# Fitting a helical minibinder to the strands of a PilZ domain protein

A histidine sits on a β-strand of the target, its flat ring able to meet either a greasy side chain or a polar one. Around it lie several arginines, a leucine, an isoleucine and an aspartate. This mixed surface belongs to a PilZ domain-containing protein from unclassified Candidatus Omnitrophota, and its partner here is a helical minibinder of 84 residues.

The target sequence, which may be one domain of the protein: MGWSGFDQRSFPRVQAKCDIRILQSAGGIIRTKTENLGAGGVRVILEQELEKLSRVHLRVTLPGSSTSFHCDGRIVWTVRSTEPRLHQVAYDTGIEFLNLRPEDKDAILTFTENQTH

The starting binder: SPEDARIARRARRIRRRIRRKAREIFRAKQRGEPYNEDELFDLIEEYVELLQRFKSEELMRRHKRALVDILRKYEVDGVYKVLQ

Every verdict on binding comes from a computed assessment of the interface, and the structures too are predicted rather than measured.

The histidine is the target's His57. The binder's helix 4 rests against it and against the target's Leu23 and Val56, while helix 2 offers acidic side chains to the target's Arg21, Arg31, Arg59 and Arg101. Each design is made from, and compared with, the best so far, called the incumbent.

## The ends of helix 2 and the face of helix 4

What happens with aspartate in place of the binder's Glu37? The mutation is predicted to be tolerated, with no gain, so the starting design remains the incumbent. The shorter acid keeps a hydrogen bond to the target's His70 but gives up its packing there and its salt bridge to the target's Arg101. The binder's Asp38 also loses a hydrogen bond to the backbone of the target's Ser68. These contacts appear dispensable.

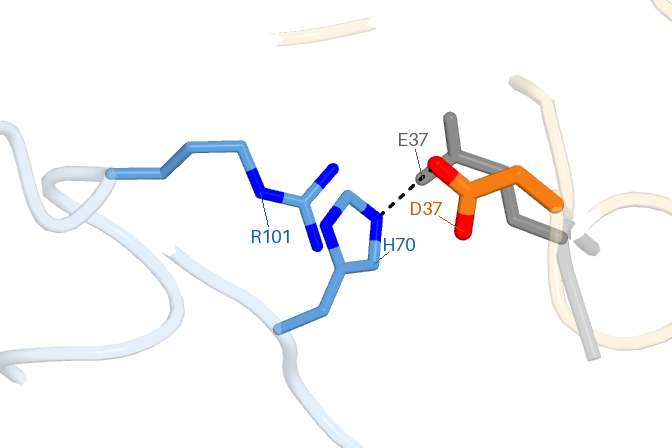
Aspartate in place of the binder's Glu37, with the old side chain gray, the new one orange, and the target's His70 and Arg101 blue. In every panel, a dashed line is a polar contact in that particular model; the text follows the consensus of the predictions, so the two can differ.

How about threonine in place of Gln52, farther along the same helix? Predicted affinity falls. Glutamine hydrogen-bonds to the backbone of the target's Ala26, whereas threonine simply rests against the adjacent Gly27, probably lacking the reach for that bond. The binder's Glu37 also stops packing against the target's His70.

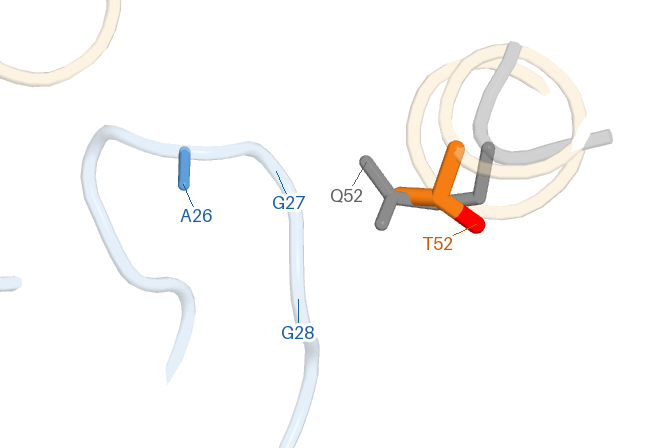
Threonine in place of Gln52, beside the target's Ala26, Gly27 and Gly28.

What if phenylalanine in place of Val82 accompanies aspartate in place of Glu37? The pair is expected to hurt. The ring keeps valine's contacts with the target's Val56 and His57 and adds Arg55, but the binder's Leu83 comes away from the target's Leu23. The salt bridge to the target's Arg101 goes again. Since the aspartate is tolerated alone, the bulky ring is the likelier cause.

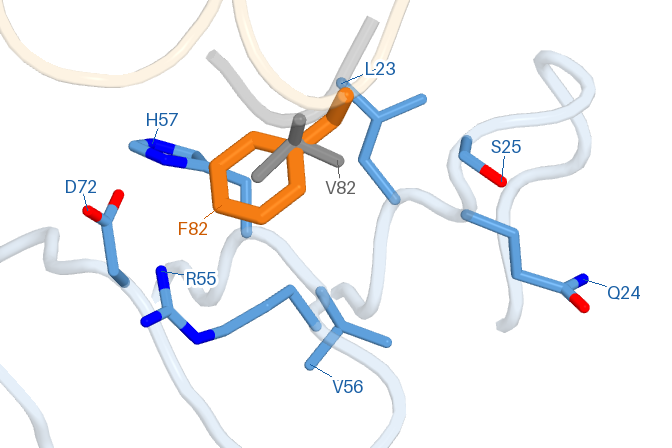
Phenylalanine in place of Val82, among the target's Leu23, Arg55, Val56 and His57.

And tyrosine in place of Phe26, again with aspartate in place of Glu37? Predicted affinity stays about level, and neither mutation is kept. Binder position 26, in helix 1, has no lasting contact with the target with either ring. Asp37 holds on to the target's His70 but not Arg101, and the binder's Asp38 loses its hydrogen bonding to the target's Ser68. This end of the interface again looks forgiving.

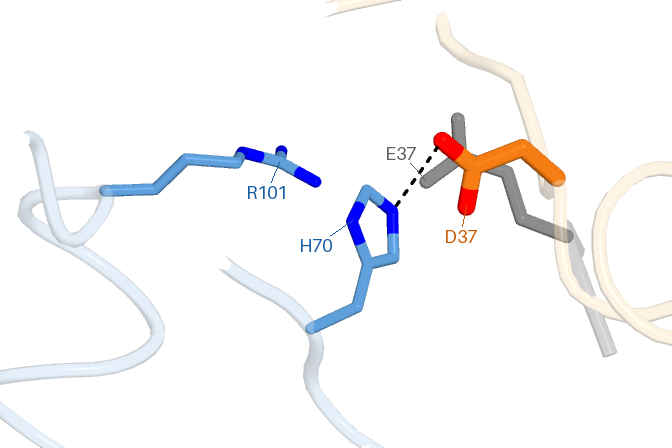
Aspartate in place of Glu37, shown with the target's His70 and Arg101.

## Around the target's His57 and Leu23

What does phenylalanine in place of the binder's Val79 do? It is predicted to weaken binding. Valine sits against the target's His57, while phenylalanine finds no stable partner on the target. Aromatic rings can stack on histidine, but only where the geometry allows, and this one seems too large for the spot.

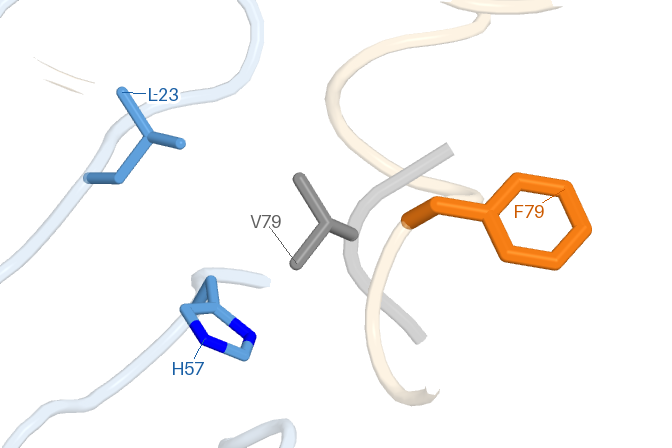
Phenylalanine in place of Val79, with the target's Leu23 and His57.

How does tyrosine in place of Val82 fare? This design is less likely to bind, by the model. Tyrosine extends valine's contacts to the target's Leu23, Arg55 and Asp72, and hydrogen-bonds to Asp72 and the Val56 backbone. The binder's Lys81 gains a salt bridge to Asp72 as well.

Elsewhere, though, the binder's Gln52 and Lys64 lose their hydrogen bonds to the backbone of the target's Ala26 and Ser25. A large ring may win local contacts at the price of shifting the binder off that loop.

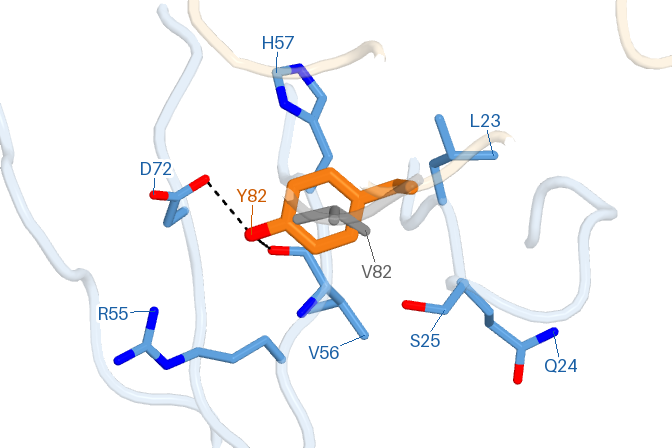
Tyrosine in place of Val82, among the target's Leu23, Arg55, Val56, His57 and Asp72.

What about methionine in place of Phe41 together with threonine in place of Val82? Predicted affinity rises, and this design becomes the incumbent. Flexible methionine keeps phenylalanine's contacts with the target's Arg59 and His70 but leaves His57. Threonine, about the size of valine, stays against the target's Val56 and His57 and also meets Leu23. The two helices may now settle more comfortably around His57, but neither mutation is tested alone, so the credit belongs to the pair.

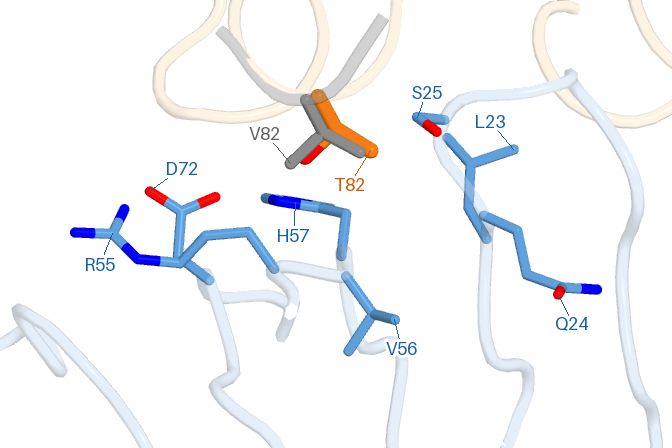
Threonine in place of Val82, beside the target's Leu23, Val56 and His57.

With both carried forward, what comes of phenylalanine in place of Leu83? It is expected to hurt. Like leucine, the ring lies against the target's Leu23, and it also reaches Ser25. The contacts do not explain the decline.

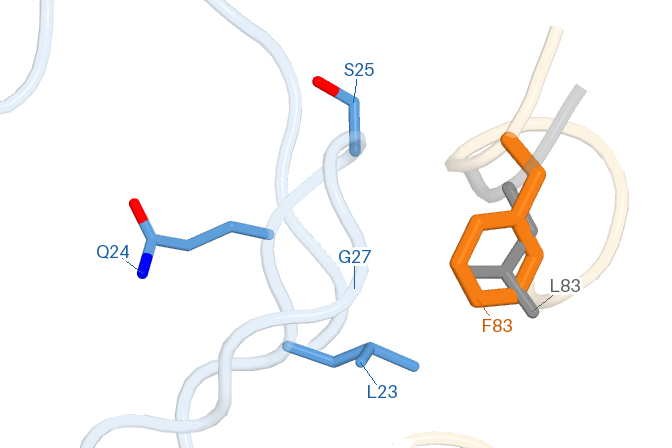
Phenylalanine in place of Leu83, near the target's Leu23 and Ser25.

## Helix 2 and the loop before helix 4

What is the effect of arginine in place of the binder's Glu49? Predicted affinity falls sharply. Glutamate lies across the target's Ile29 and forms a salt bridge with its Arg31. Arginine loses both interactions and brings a positive charge close to Arg31, so attraction probably turns into repulsion.

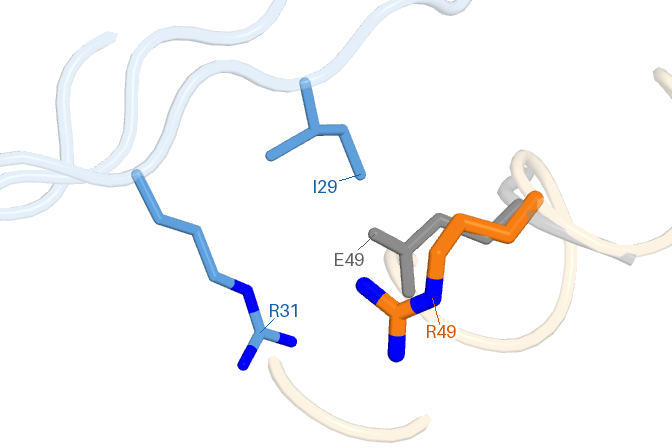
Arginine in place of Glu49, with the target's Ile29 and Arg31.

How does the design respond to glutamate in place of Gly78, in the binder's loop? The mutation is predicted to be very damaging. Glycine only grazes the target's His57 and Asp72, whereas glutamate presses against Asp72, acid against acid. The binder's Thr82 gains a hydrogen bond to Asp72 but loses touch with the target's Leu23. Charge repulsion is a plausible cause, and the loop may also need glycine's unusual backbone freedom.

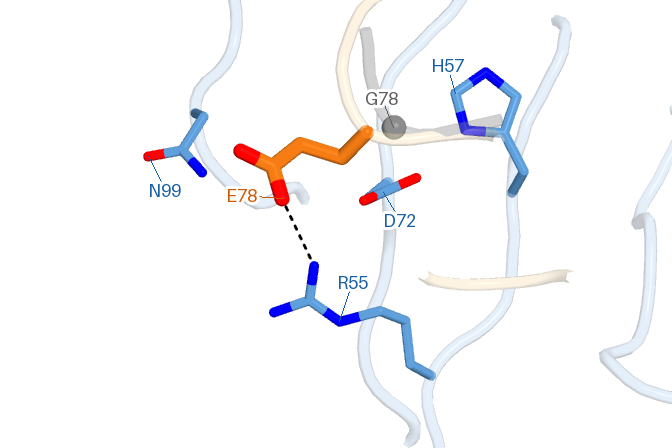
Glutamate in place of Gly78, near the target's Arg55, His57, Asp72 and Asn99.

What follows from proline in place of Met41 plus isoleucine in place of Val48? The design is far less likely to bind, by the model. In the incumbent, Met41 touches the target's Arg59 and His70, and Val48 touches its Ile29. The mutant cannot be placed reliably on the target, so there are no new contacts to read. Proline, which lacks the backbone hydrogen a helix uses for bonding, is the natural suspect, but its effect cannot be separated from isoleucine's.

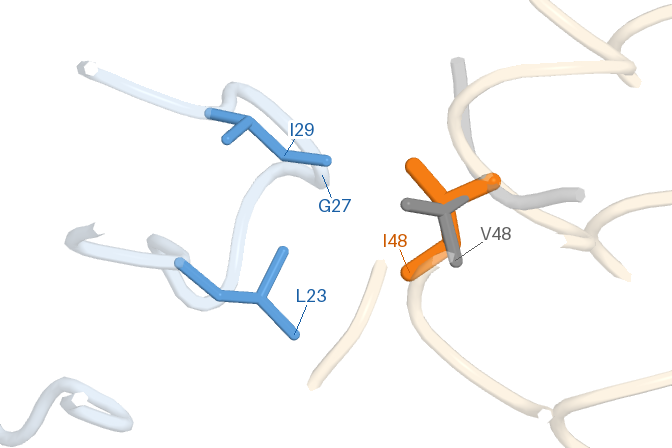
Isoleucine in place of Val48, with the target's Leu23, Gly27 and Ile29.

## Along helix 4

What happens with arginine in place of the binder's Lys81? It is predicted to strengthen binding, and it joins Met41 and Thr82 in the new incumbent. Lysine has no consistent contact with the target, while arginine forms a salt bridge with the target's Asp72. The charge is unchanged, so the gain probably comes from arginine's longer reach and its flat guanidinium group, which pairs well with a carboxylate.

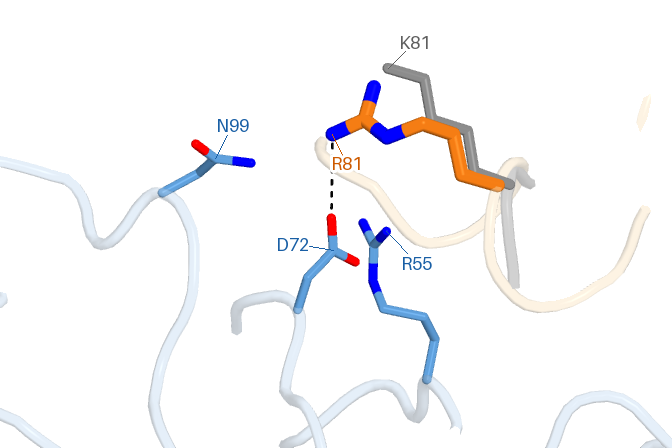
Arginine in place of Lys81, beside the target's Arg55, Asp72 and Asn99.

And alanine in place of Val79? Predicted affinity drops steeply. Alanine still touches the target's His57, as valine does, so the contacts alone give no reason. Its lone methyl group presumably covers less of the ring. Taken with the phenylalanine result, this suggests a space sized for a medium side chain.

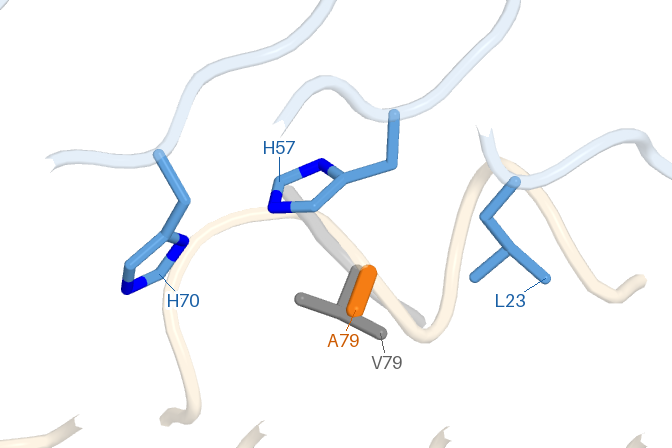
Alanine in place of Val79, with the target's Leu23, His57 and His70.

## Facing the target's arginines

How do phenylalanine in place of Glu49 and tyrosine in place of Leu83 fare together? They are predicted to weaken binding greatly. The original residues engage the target's Ile29 and Arg31, and its Leu23, respectively, but the model finds no trustworthy arrangement for the new complex. Phenylalanine cannot form the salt bridge, and a ring at binder position 83 has already been unfavorable, so either mutation could contribute.

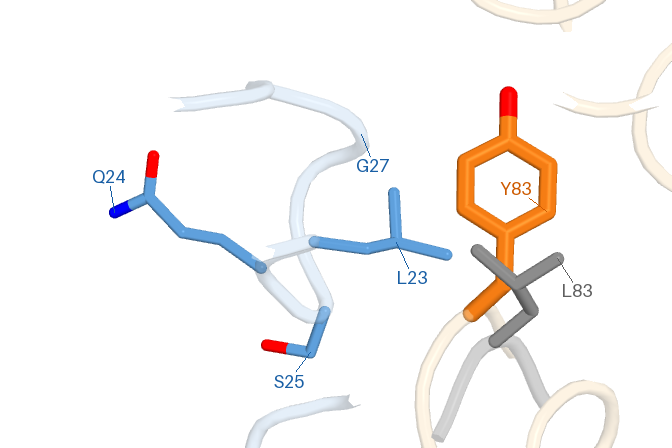
Tyrosine in place of Leu83, shown with the target's Leu23, Gln24, Ser25 and Gly27.

What about aspartate in place of Glu49 with methionine in place of Lys64? The pair is predicted to be tolerated, and the incumbent stays as it is. Aspartate leaves the target's Ile29 but preserves the salt bridge to Arg31. Methionine, in helix 3, gives up lysine's hydrogen bond to the target's Ser25 backbone and just brushes Ala26 and Gly27. The binder's Asp42 also loses its salt bridge to the target's Arg21. Among the replacements at position 49, only the acid appears in a design that holds level, suggesting that charge matters more than length there.

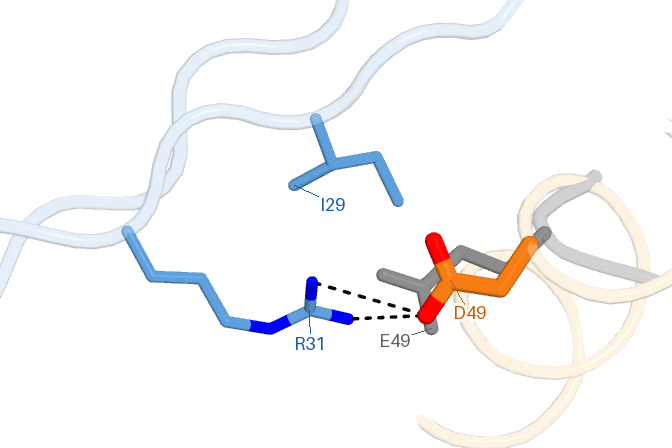
Aspartate in place of Glu49, beside the target's Ile29 and Arg31.

What does isoleucine in place of both Met41 and Glu45 do? It is expected to hurt badly. In the incumbent, Glu45 forms salt bridges with the target's Arg21 and Arg59 and leans on its Ile29, while Met41 meets its Arg59 and His70. The mutant's position on the target is too uncertain to interpret. Losing a central acid could be responsible, as could adding β-branched residues to a helix.

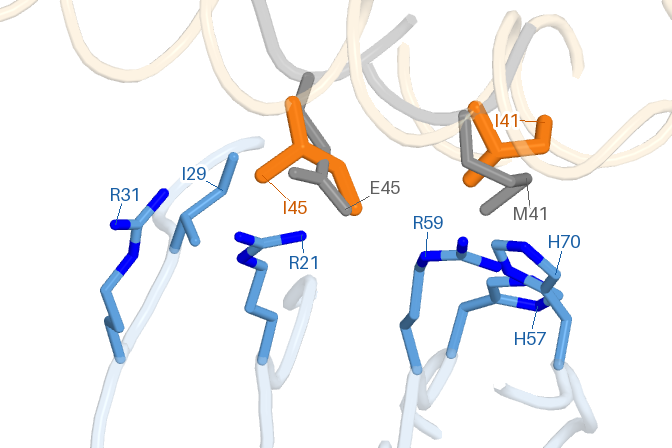
Isoleucine in place of both Met41 and Glu45, with the target's Arg21, Ile29, Arg59 and His70.

## The whole interface

The best design overall carries methionine in place of Phe41, arginine in place of Lys81 and threonine in place of Val82. Its predicted binding is far stronger than that of the starting design. Its interface is modelled with confidence and also includes a salt bridge from the binder's unchanged Asp77 to the target's Arg101.

The final sequence: SPEDARIARRARRIRRRIRRKAREIFRAKQRGEPYNEDELMDLIEEYVELLQRFKSEELMRRHKRALVDILRKYEVDGVYRTLQ

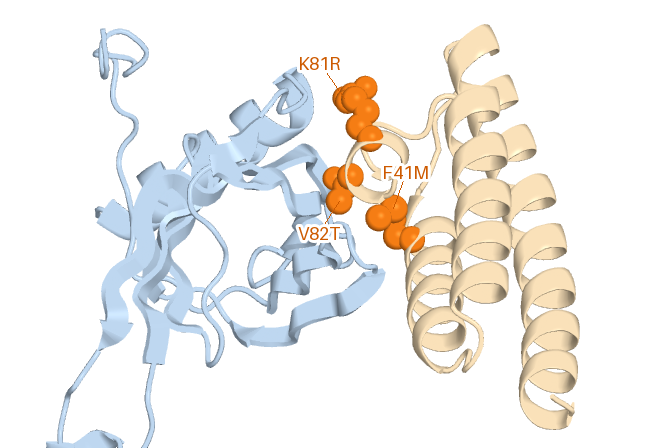
The final complex, with the target pale blue, the binder pale orange, and the side chains that differ from the start as orange spheres.

On the binder's helix 2, the predictions favor acids facing the target's arginines: Asp38, Asp42 and Glu45 toward Arg59, the latter two also toward Arg21, and an acid at position 49 toward Arg31. The evidence is most direct at position 49, while Asp38 and Asp42 are never mutated. Glutamine is preferred to threonine at binder position 52, where it reaches the target's backbone, and position 37 accepts either acid.

Around the target's His57 and Leu23, the predictions favor moderately sized binder side chains: valine at 79, leucine at 83, and threonine at 82 paired with methionine at 41. Near the target's Asp72, they favor arginine at 81 and glycine at 78.

They argue against aromatic rings at binder positions 79, 82 and 83, against shrinking 79 to alanine, and against setting a like charge beside the target's Arg31 or Asp72. Proline or added isoleucines in helix 2 also look risky, though that evidence comes only from paired mutations. On this surface, matching charge and size is predicted to count for more than adding contacts.